# Fitting a minibinder to a Bacillaceae group-specific protein

The surface covered by this binder, on a group-specific protein from Bacillaceae, combined several kinds of chemistry: a loop presenting a phenylalanine, another bearing an arginine, a pair of glutamates on helices, and a glycine-rich loop running into the start of a helix. No binder described here was made or assayed, and all structures and binding effects are predictions.

Target sequence: MPSFYIASGFQNKALVQQLKAQLEAHGFEHTYDWTVNERATTADALRAIGEAELQGVKQADFLVVLLPGGNGTHVELGIALAEGKTVYLYEADEASFHEKLTTFYYIQNVHIIHGTFTDLVHKIIQN

Starting binder, 64 residues: QYYFGHPPKTDEEIFEYLKDVLLEYKKEHHPSDKEFYEFGEKLILEFYPDINLREIADYVSYYQ

The predicted pose of the binder on its target:
């Protein structure tokens, strides 16, 4: 059963939840859903979140990145790349994609996807 | 806080407001990373009081 993790910024929380629903409907397993995390201000609570996110990425067969995202999103990208995982890197608008780039987007296992949310889902479930 | 001539109502309006205020603060004040984070945290919490620190940090860092 293929498993996935979704890395994104807080502004994309609704889109993360929509992608989760679509992929689960197609038999994929979500390793960890950070969108349901509660407010955390103590070291113990933050550690639990960080450990769950780290293990969520490491256990996933592939990563989906929904841009834009900040430093935490890119840490998760880095973990997946270090483990040799397939990454689907999505930004709907190609012009916006070119406003903020990193060389890590162009590594061999990264599949850059533009277009509609439906296009993203189809790319993932087809292969 | 009333950028659109009315309070922002949708997440889209709120995120556009947050972006504009953060970028203006950065341009006007040239804050340290710490100052920028503290400003962003306070601003975001006014709209999303239940957000956790990981999500705040990710969002704010995108604009640093």
């Amino acid at each position: 059963m293929p498993s996935f993790y979704i890395a994104s910024g807080f502004q994309n929380k609704a889109l993360v939840q929509q992608l989760k629903a679509q992929l689960e409907a197609h038999g994929f397993e979500h390793t960890y859903d950070w969108t349901v995390n509660e407010r955390a201000t103590t070291a113990d609570a933050l550690r639990a979140i960080g450990e769950a996110e780290l293990q969520g990425v490491k256990q996933a067969d592939f990563l989906v990145v929904l841009l834009p995202g900040g430093n935490g999103t890119h840490v998760e990208l880095g973990i997946a790349l270090a483990e040799g995982k397939t990454v689907y890197l999505y930004e709907a608008d190609e012009a916006s994609f070119h406003e903020k780039l990193t060389t890590f987007y162009y590594i061999q296992n990264v599949h850059i996807i533009h277009g509609t949310f439906t296009d993203l889902v189809h790319k993932i479930i087809q292969n | 806080q009333y950028y659109f001539g009315h309070p922002p109502k949708t997440d889209e309006e709120i995120f556009e407001y947050l972006k504009d205020v953060l970028l203006e603060y950065k341009k006007e004040h040239h804050p340290s990373d710490k100052e920028f984070y503290e400003f962003g945290e306070k601003l975001i919490l006014e709209f999303y009081p239940d957000i956790n620190l990981r999500e705040i940090a990710d969002y704010v860092s995108y604009y640093q």

In the starting model, the binder gathered several hydrophobic side chains around target Phe10 and passed a loop close to target Arg39. Its third helix met target Glu53 and Glu76 and the target stretch from Pro68 to Thr73. Each mutant was built from the best design so far, called the incumbent, and compared with it. Edits always refer to the binder.

## The binder's loop and third helix

The first mutant combined Ile51Met, Asp58Ile and Tyr62Trp. In the binder's loop, Ile51 had rested on target Phe10. On the third helix, Asp58 had hydrogen-bonded to the backbone of target Gly70, Gly72 and Thr73, while Tyr62 had touched target Pro68, Gly69 and Lys100. The combination was predicted to be strongly deleterious, and no reliable binding pose emerged. Isoleucine cannot replace a carboxylate's hydrogen bonds, making Asp58Ile a plausible but unproven cause.

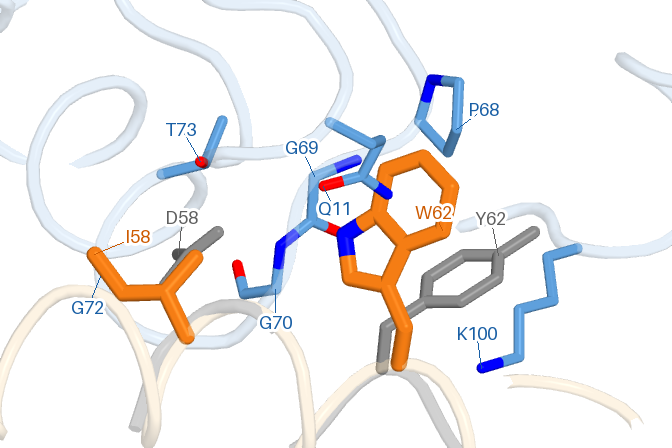
Tyr62Trp and Asp58Ile laid onto the earlier pose near target Pro68, Gly70 and Thr73, with old side chains gray, new ones orange and target residues blue. In every panel, a dashed line is a polar contact in that particular model; the text counts only contacts that most of the models share.

His29Asn, Asp50Glu and Ile51Leu came next. His29, on the first helix, had made no lasting target contact, Asp50 had grazed target Arg39, and Ile51 had lain against target Phe10. Predicted to be beneficial, this mutant became the incumbent. The backbones of Glu50 and Leu51 now hydrogen-bonded to target Arg39, and binder Ile44 and Tyr59 joined the cluster around Phe10. The loop probably sat better, although no single edit could be credited.

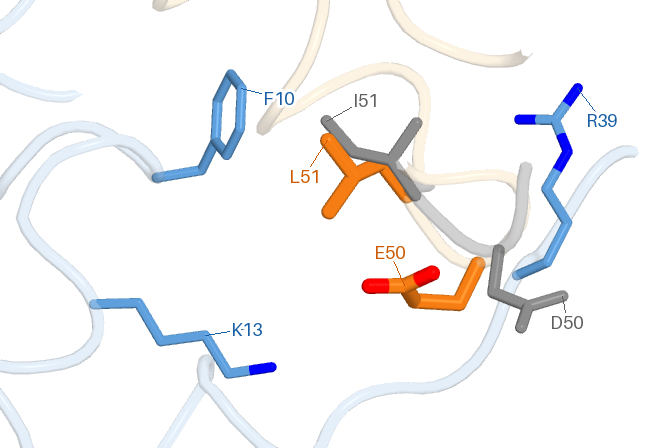
Ile51Leu and Asp50Glu beside target Phe10, Lys13 and Arg39.

Tyr59Phe removed the hydroxyl from a third-helix ring that had touched target Phe10 and Gln11. The edit was predicted to be neutral and was not kept. Phenylalanine preserved both contacts, suggesting that the ring did most of the work. A salt bridge also appeared between binder Glu55 and target Lys13, without evident benefit.

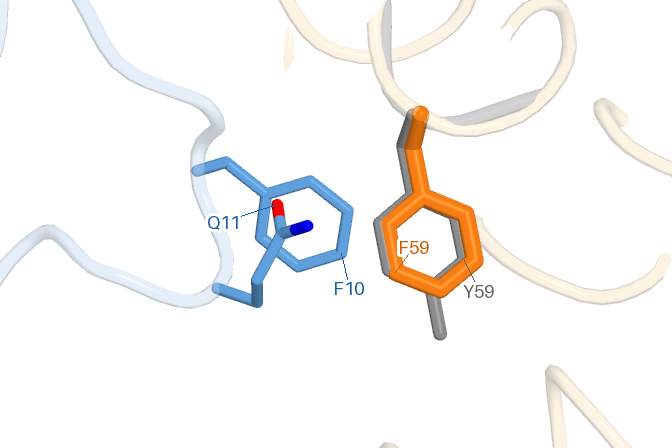
Tyr59Phe with target Phe10 and Gln11.

Another mutant carried Leu18Gln, Leu51Val and Tyr62Met. Leu18, on the first helix, had brushed target Phe10, Leu51 had engaged target Phe10 and Arg39, and Tyr62 had leaned on target Pro68 and Lys100. The predicted effect was deleterious. Gln18 had no lasting contact, and Val51 lacked the bond to Arg39. Met62 reached target Gln11, Pro68 and Gly69 but lost a backbone hydrogen bond to Lys100. The missing bonds may have outweighed the new packing.

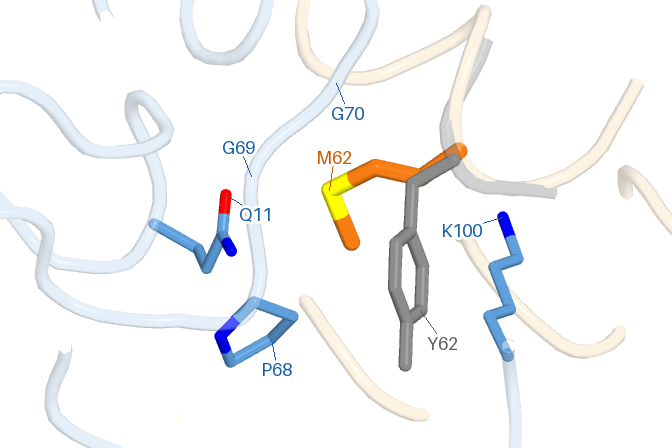
Tyr62Met among target Gln11, Pro68, Gly69 and Lys100.

Tyr62Ile changed only the ring that had lain against target Pro68 and Lys100. It was predicted to be beneficial and was carried forward. Ile62 touched target Pro68 and Gly69 while keeping the backbone bond to Lys100, and binder Glu55 paired with target Lys13. That salt bridge had also appeared in mutants that brought no gain, so the likelier explanation was a compact aliphatic group fitting the proline and glycine surface.

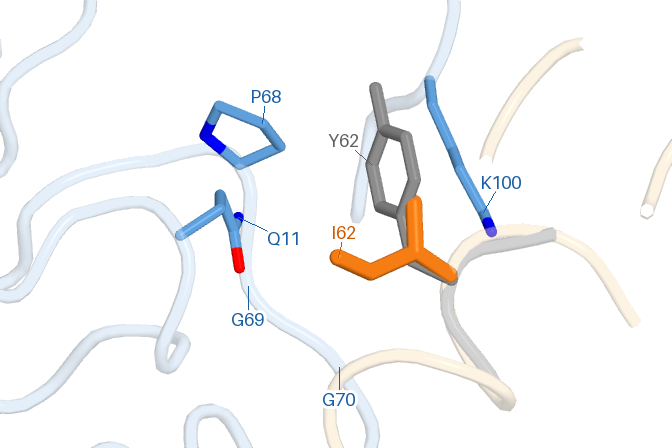
Tyr62Ile next to target Pro68, Gly69 and Lys100.

Glu50Asp, Leu51Val and Ile62Tyr were then applied together. Both loop residues had bonded to target Arg39 through their backbones, and Ile62 had covered target Pro68 and Gly69. This set was predicted to be strongly deleterious. Asp50 kept its bond, whereas Val51 again lacked one. Tyr62 added packing against target Lys100 but undid the previous edit. Valine, shorter than leucine and branched nearer the backbone, may also have shifted the loop.

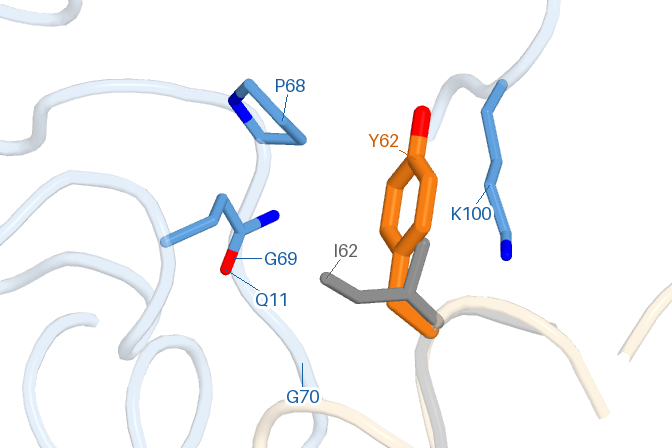
Ile62Tyr facing target Pro68, Gly69 and Lys100.

## The glutamate pair and its surroundings

Leu18Gly, Leu53Phe and Arg54Gln altered the first and third helices. Leu18 had brushed target Phe10, Leu53 had met target Leu46, and Arg54 had formed salt bridges with target Glu53 and Glu76. A strongly deleterious effect was predicted. Gln54 managed only a hydrogen bond to Glu53, and neither Gly18 nor Phe53 held a target contact. Losing the positive charge probably mattered, though glycine could also have loosened the first helix.

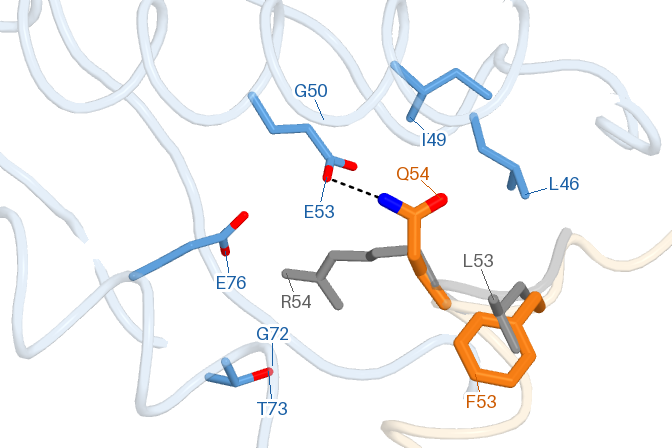
Arg54Gln and Leu53Phe opposite target Leu46, Glu53 and Glu76.

Arg54Gln reappeared alongside Leu51Val, Tyr59Phe and Ile62Met. Arg54 had bridged the target's glutamates, Leu51 and Tyr59 had flanked target Phe10, and Ile62 had touched target Pro68 and Gly69. This mutant too was predicted to be strongly deleterious. Phe59 and Met62 preserved their predecessors' contacts, but the arginine's salt bridges and the loop's bonds to target Arg39 vanished, casting suspicion on positions 54 and 51.

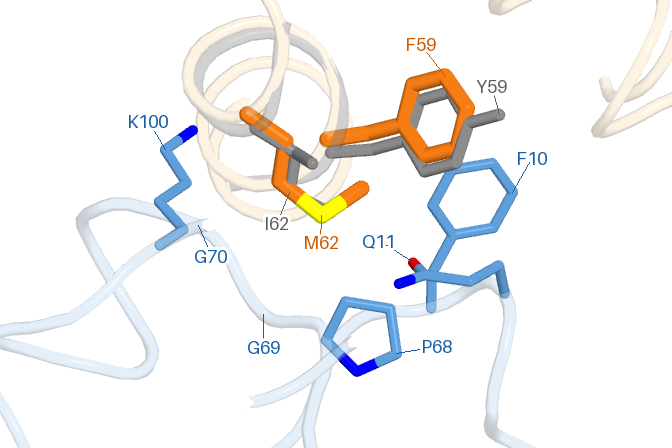
Ile62Met and Tyr59Phe with target Phe10, Gln11, Pro68 and Gly69.

Asp20Glu, Tyr48Phe, Ala57Ser and Ile62Leu formed the next set. Asp20 and Ala57 had made no lasting target contact, loop residue Tyr48 had rested on target Phe10, and Ile62 on target Pro68 and Gly69. Together the edits were predicted to be beneficial, and all four entered the incumbent. Leu62 extended its packing to target Gly70, Phe48 stayed on Phe10, and Glu20 and Ser57 remained unengaged. Leucine's shape may have suited the glycine-rich loop, but its contribution was not isolated, and binder Asn52 meanwhile lost touch with target Arg39 and Ala40.

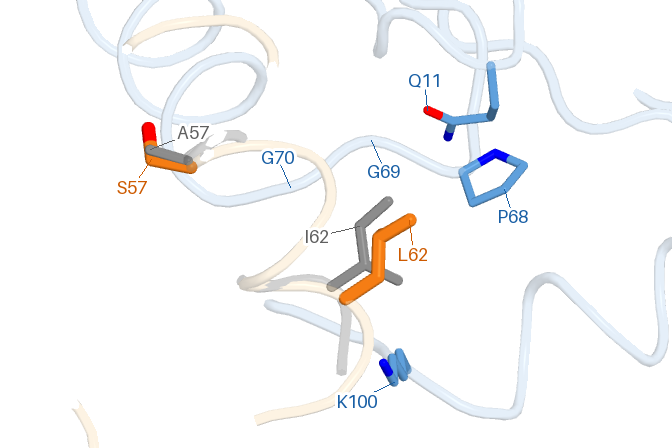
Ile62Leu and Ala57Ser, shown with target Pro68, Gly69, Gly70 and Lys100.

## Around target Phe10, Arg39 and Asn71

Phe15Tyr, Leu45Ile and Ser61Asp placed one edit on each binder helix. Phe15 had touched target Phe10 and Gln11, Leu45 had lain along target Arg39, and Ser61 had hydrogen-bonded to the backbone of target Asn71. The trio was predicted to be strongly deleterious. The mutant could not be placed reliably on the target, so there were no new contacts to explain the result.

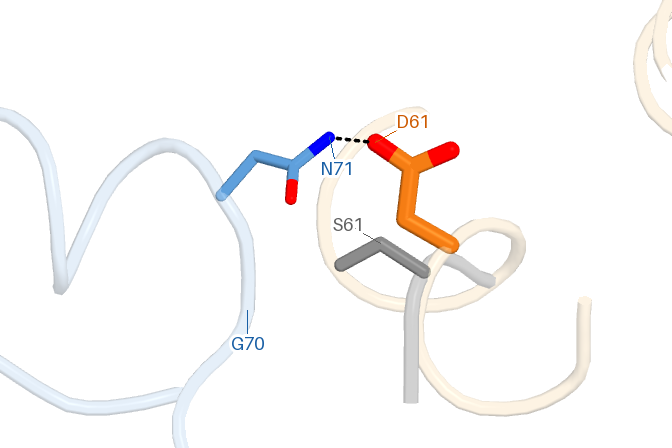
Ser61Asp beside target Gly70 and Asn71.

Glu50Ala, Asn52Glu and Leu62His followed. Glu50 had shared a backbone bond with target Arg39, Asn52 had touched target Ile49, and Leu62 had spanned target Pro68 to Gly70. Their predicted effect was strongly deleterious. Ala50 kept its bond, but binder Leu51 lost its own, and His62 retained packing only with Pro68. Glu52 touched more of the target yet brought a negative charge close to target Glu53, so repulsion may have contributed.

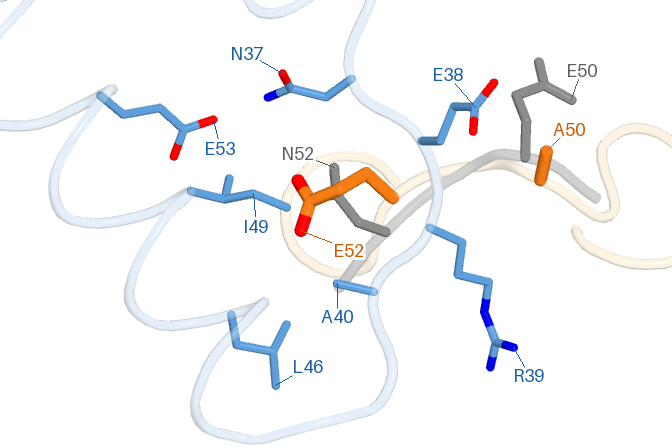
Asn52Glu and Glu50Ala near target Glu38, Arg39, Ile49 and Glu53.

Phe48Val shortened a loop side chain that had pressed against target Phe10. The edit was predicted to be deleterious. Valine scarcely reached that ring, and binder Ile44 lost contact with it too. New hydrogen bonds from binder Asn52 to the backbone of target Glu38 and Ala40 did not compensate, suggesting that position 48 needed enough bulk to cover Phe10.

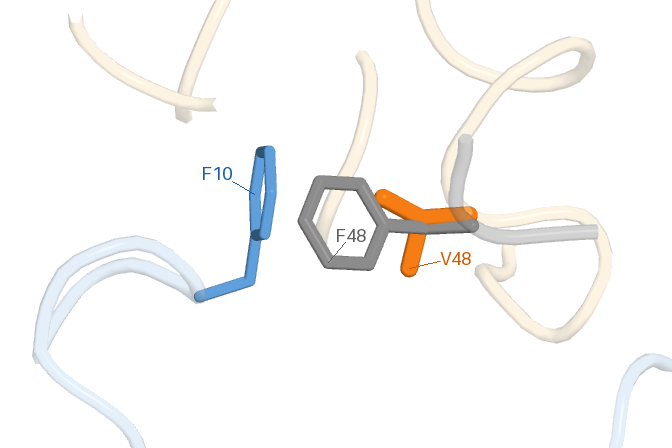
Phe48Val with target Phe10.

## Polar contacts from the loop into the third helix

Arg54Ala removed the side chain that had paired with target Glu53 and Glu76 and hydrogen-bonded to the backbone of target Gly72. On its own, it was predicted to be strongly deleterious. Alanine merely grazed target Leu46, and the salt bridge from binder Glu55 to target Lys13 also disappeared. This isolated edit supported what the glutamine mutants had suggested: the acidic patch probably called for a long, positively charged partner.

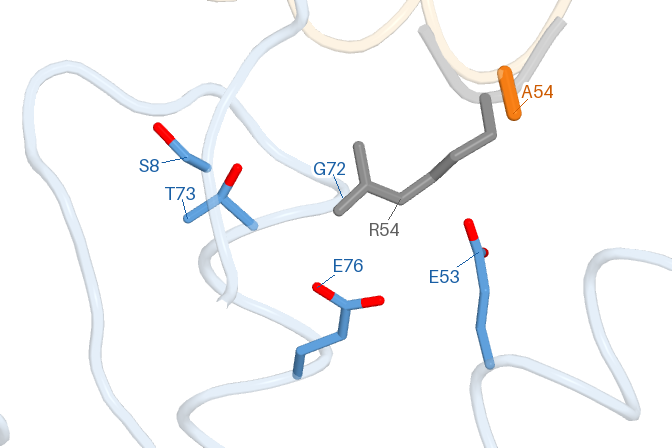
Arg54Ala opposite target Glu53, Gly72 and Glu76.

The mutant carrying Phe15Gln, Asn52Asp and Leu62Thr changed residues that had touched, respectively, target Phe10 and Gln11, target Ile49, and the target's glycine-rich loop. It was predicted to be strongly deleterious. Gln15 kept both contacts, Asp52 only skimmed the target, and Thr62 exchanged its packing for a hydrogen bond to the backbone of target Gly70. Reduced hydrophobic burial and the new charge at position 52 were both possible causes.

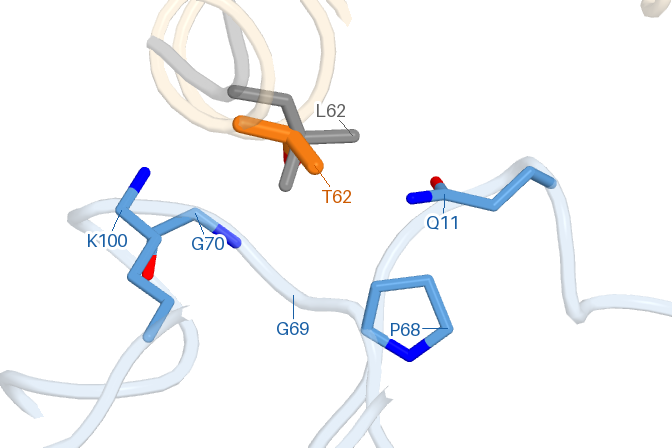
Leu62Thr alongside target Pro68, Gly70 and Lys100.

Asn52His put a ring in place of the small amide that had rested on target Ile49. The prediction was for a strongly deleterious effect. His52 touched target Arg39 and Ala40 as well as Ile49, and hydrogen bonds to target Asn71 appeared elsewhere, while binder Ile44 left target Phe10 and binder Glu55 left target Lys13. These mixed changes did not readily explain so large a penalty.

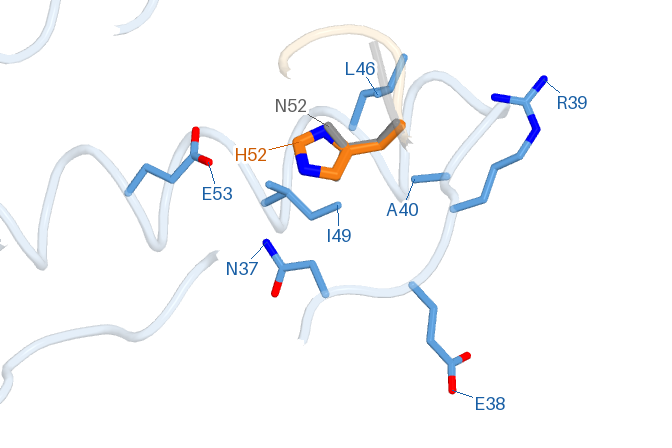
Asn52His among target Arg39, Ala40 and Ile49.

Leu45Arg, Glu50Lys, Arg54Leu and Asp58Gln each altered a charge. Leu45 and Glu50 had contacted target Arg39, Arg54 the target's glutamate pair, and Asp58 the backbone of target Gly70, Gly72 and Thr73. The combination was predicted to be strongly deleterious and yielded no trustworthy pose. It plausibly removed two polar anchors while placing positive charges near the target's arginine.

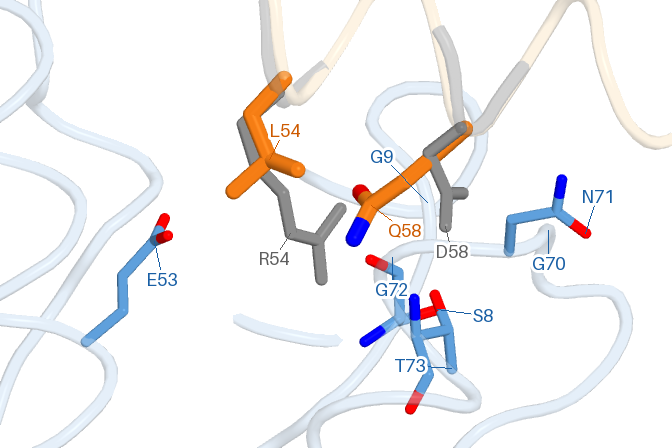
Asp58Gln and Arg54Leu laid onto the earlier pose near target Glu53, Gly70, Gly72 and Thr73.

Phe48Tyr, Asn52Asp, Tyr59Phe and Leu62Tyr were also combined. Phe48 and Tyr59 had bordered target Phe10, Asn52 had met target Ile49, and Leu62 had covered target Pro68 to Gly70. A strongly deleterious outcome was predicted. The rings at 48 and 59 kept their contacts, but Asp52 touched the target only lightly, and Tyr62 lay against Pro68 and Lys100 instead of reaching the target's glycines. Positions 52 and 62 were therefore the likelier sources of the loss.

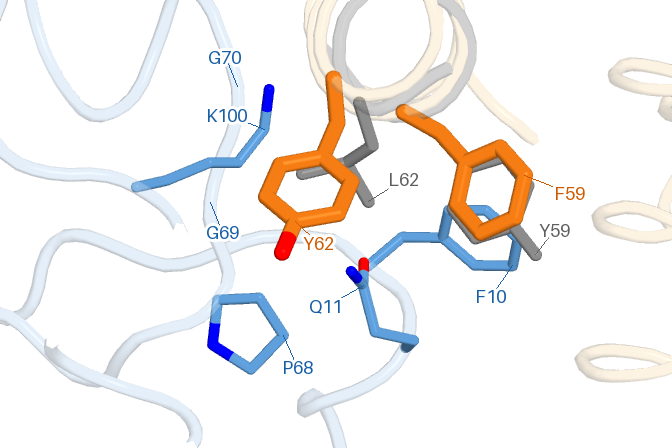
Leu62Tyr and Tyr59Phe with target Phe10, Gln11, Pro68 and Lys100.

## The interface as a whole

The best design was the incumbent carrying Asp20Glu, His29Asn, Tyr48Phe, Asp50Glu, Ile51Leu, Ala57Ser and Tyr62Leu relative to the start. Together, these edits were predicted to be strongly beneficial, and the interface was modelled with confidence.

Final binder: QYYFGHPPKTDEEIFEYLKEVLLEYKKENHPSDKEFYEFGEKLILEFFPELNLREISDYVSLYQ

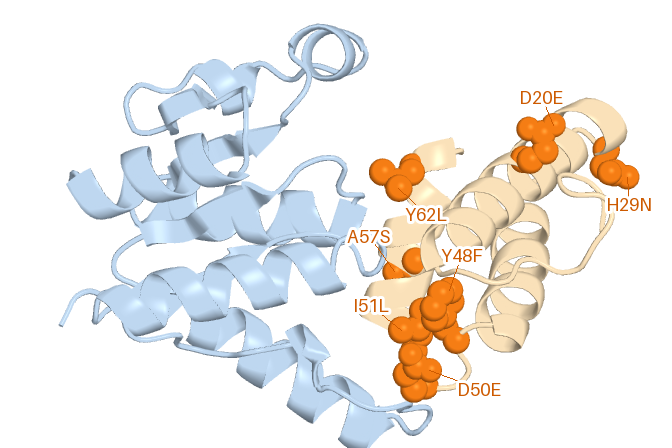
The whole final complex, with the target pale blue, the binder pale orange and side chains that differ from the start as orange spheres.

The predictions favored a binder with Arg54 facing the target's glutamate pair. Binder Asp58 and Ser61 supplied hydrogen bonds to the target backbone from Gly70 to Thr73, where the start of a helix suits small hydrogen-bond acceptors, although neither was edited alone. Around target Phe10, the favored arrangement was a hydrophobic cluster of binder Phe15, Ile44, Phe48, Leu51 and Tyr59, with an aromatic ring preferred at 48 and the hydroxyl dispensable at 59.

In the binder's loop, the models favored Glu50 with Leu51, whose backbones bonded to target Arg39, and a small, neutral asparagine at 52. At binder position 62, they favored isoleucine or leucine against the target's proline and glycines. They argued against removing the charge at 54, shrinking 48 or placing histidine at 52. Less directly, from combined edits, they also disfavored acids at 52, valine at 51, replacement of Asp58, and polar or bulky aromatic side chains at 62.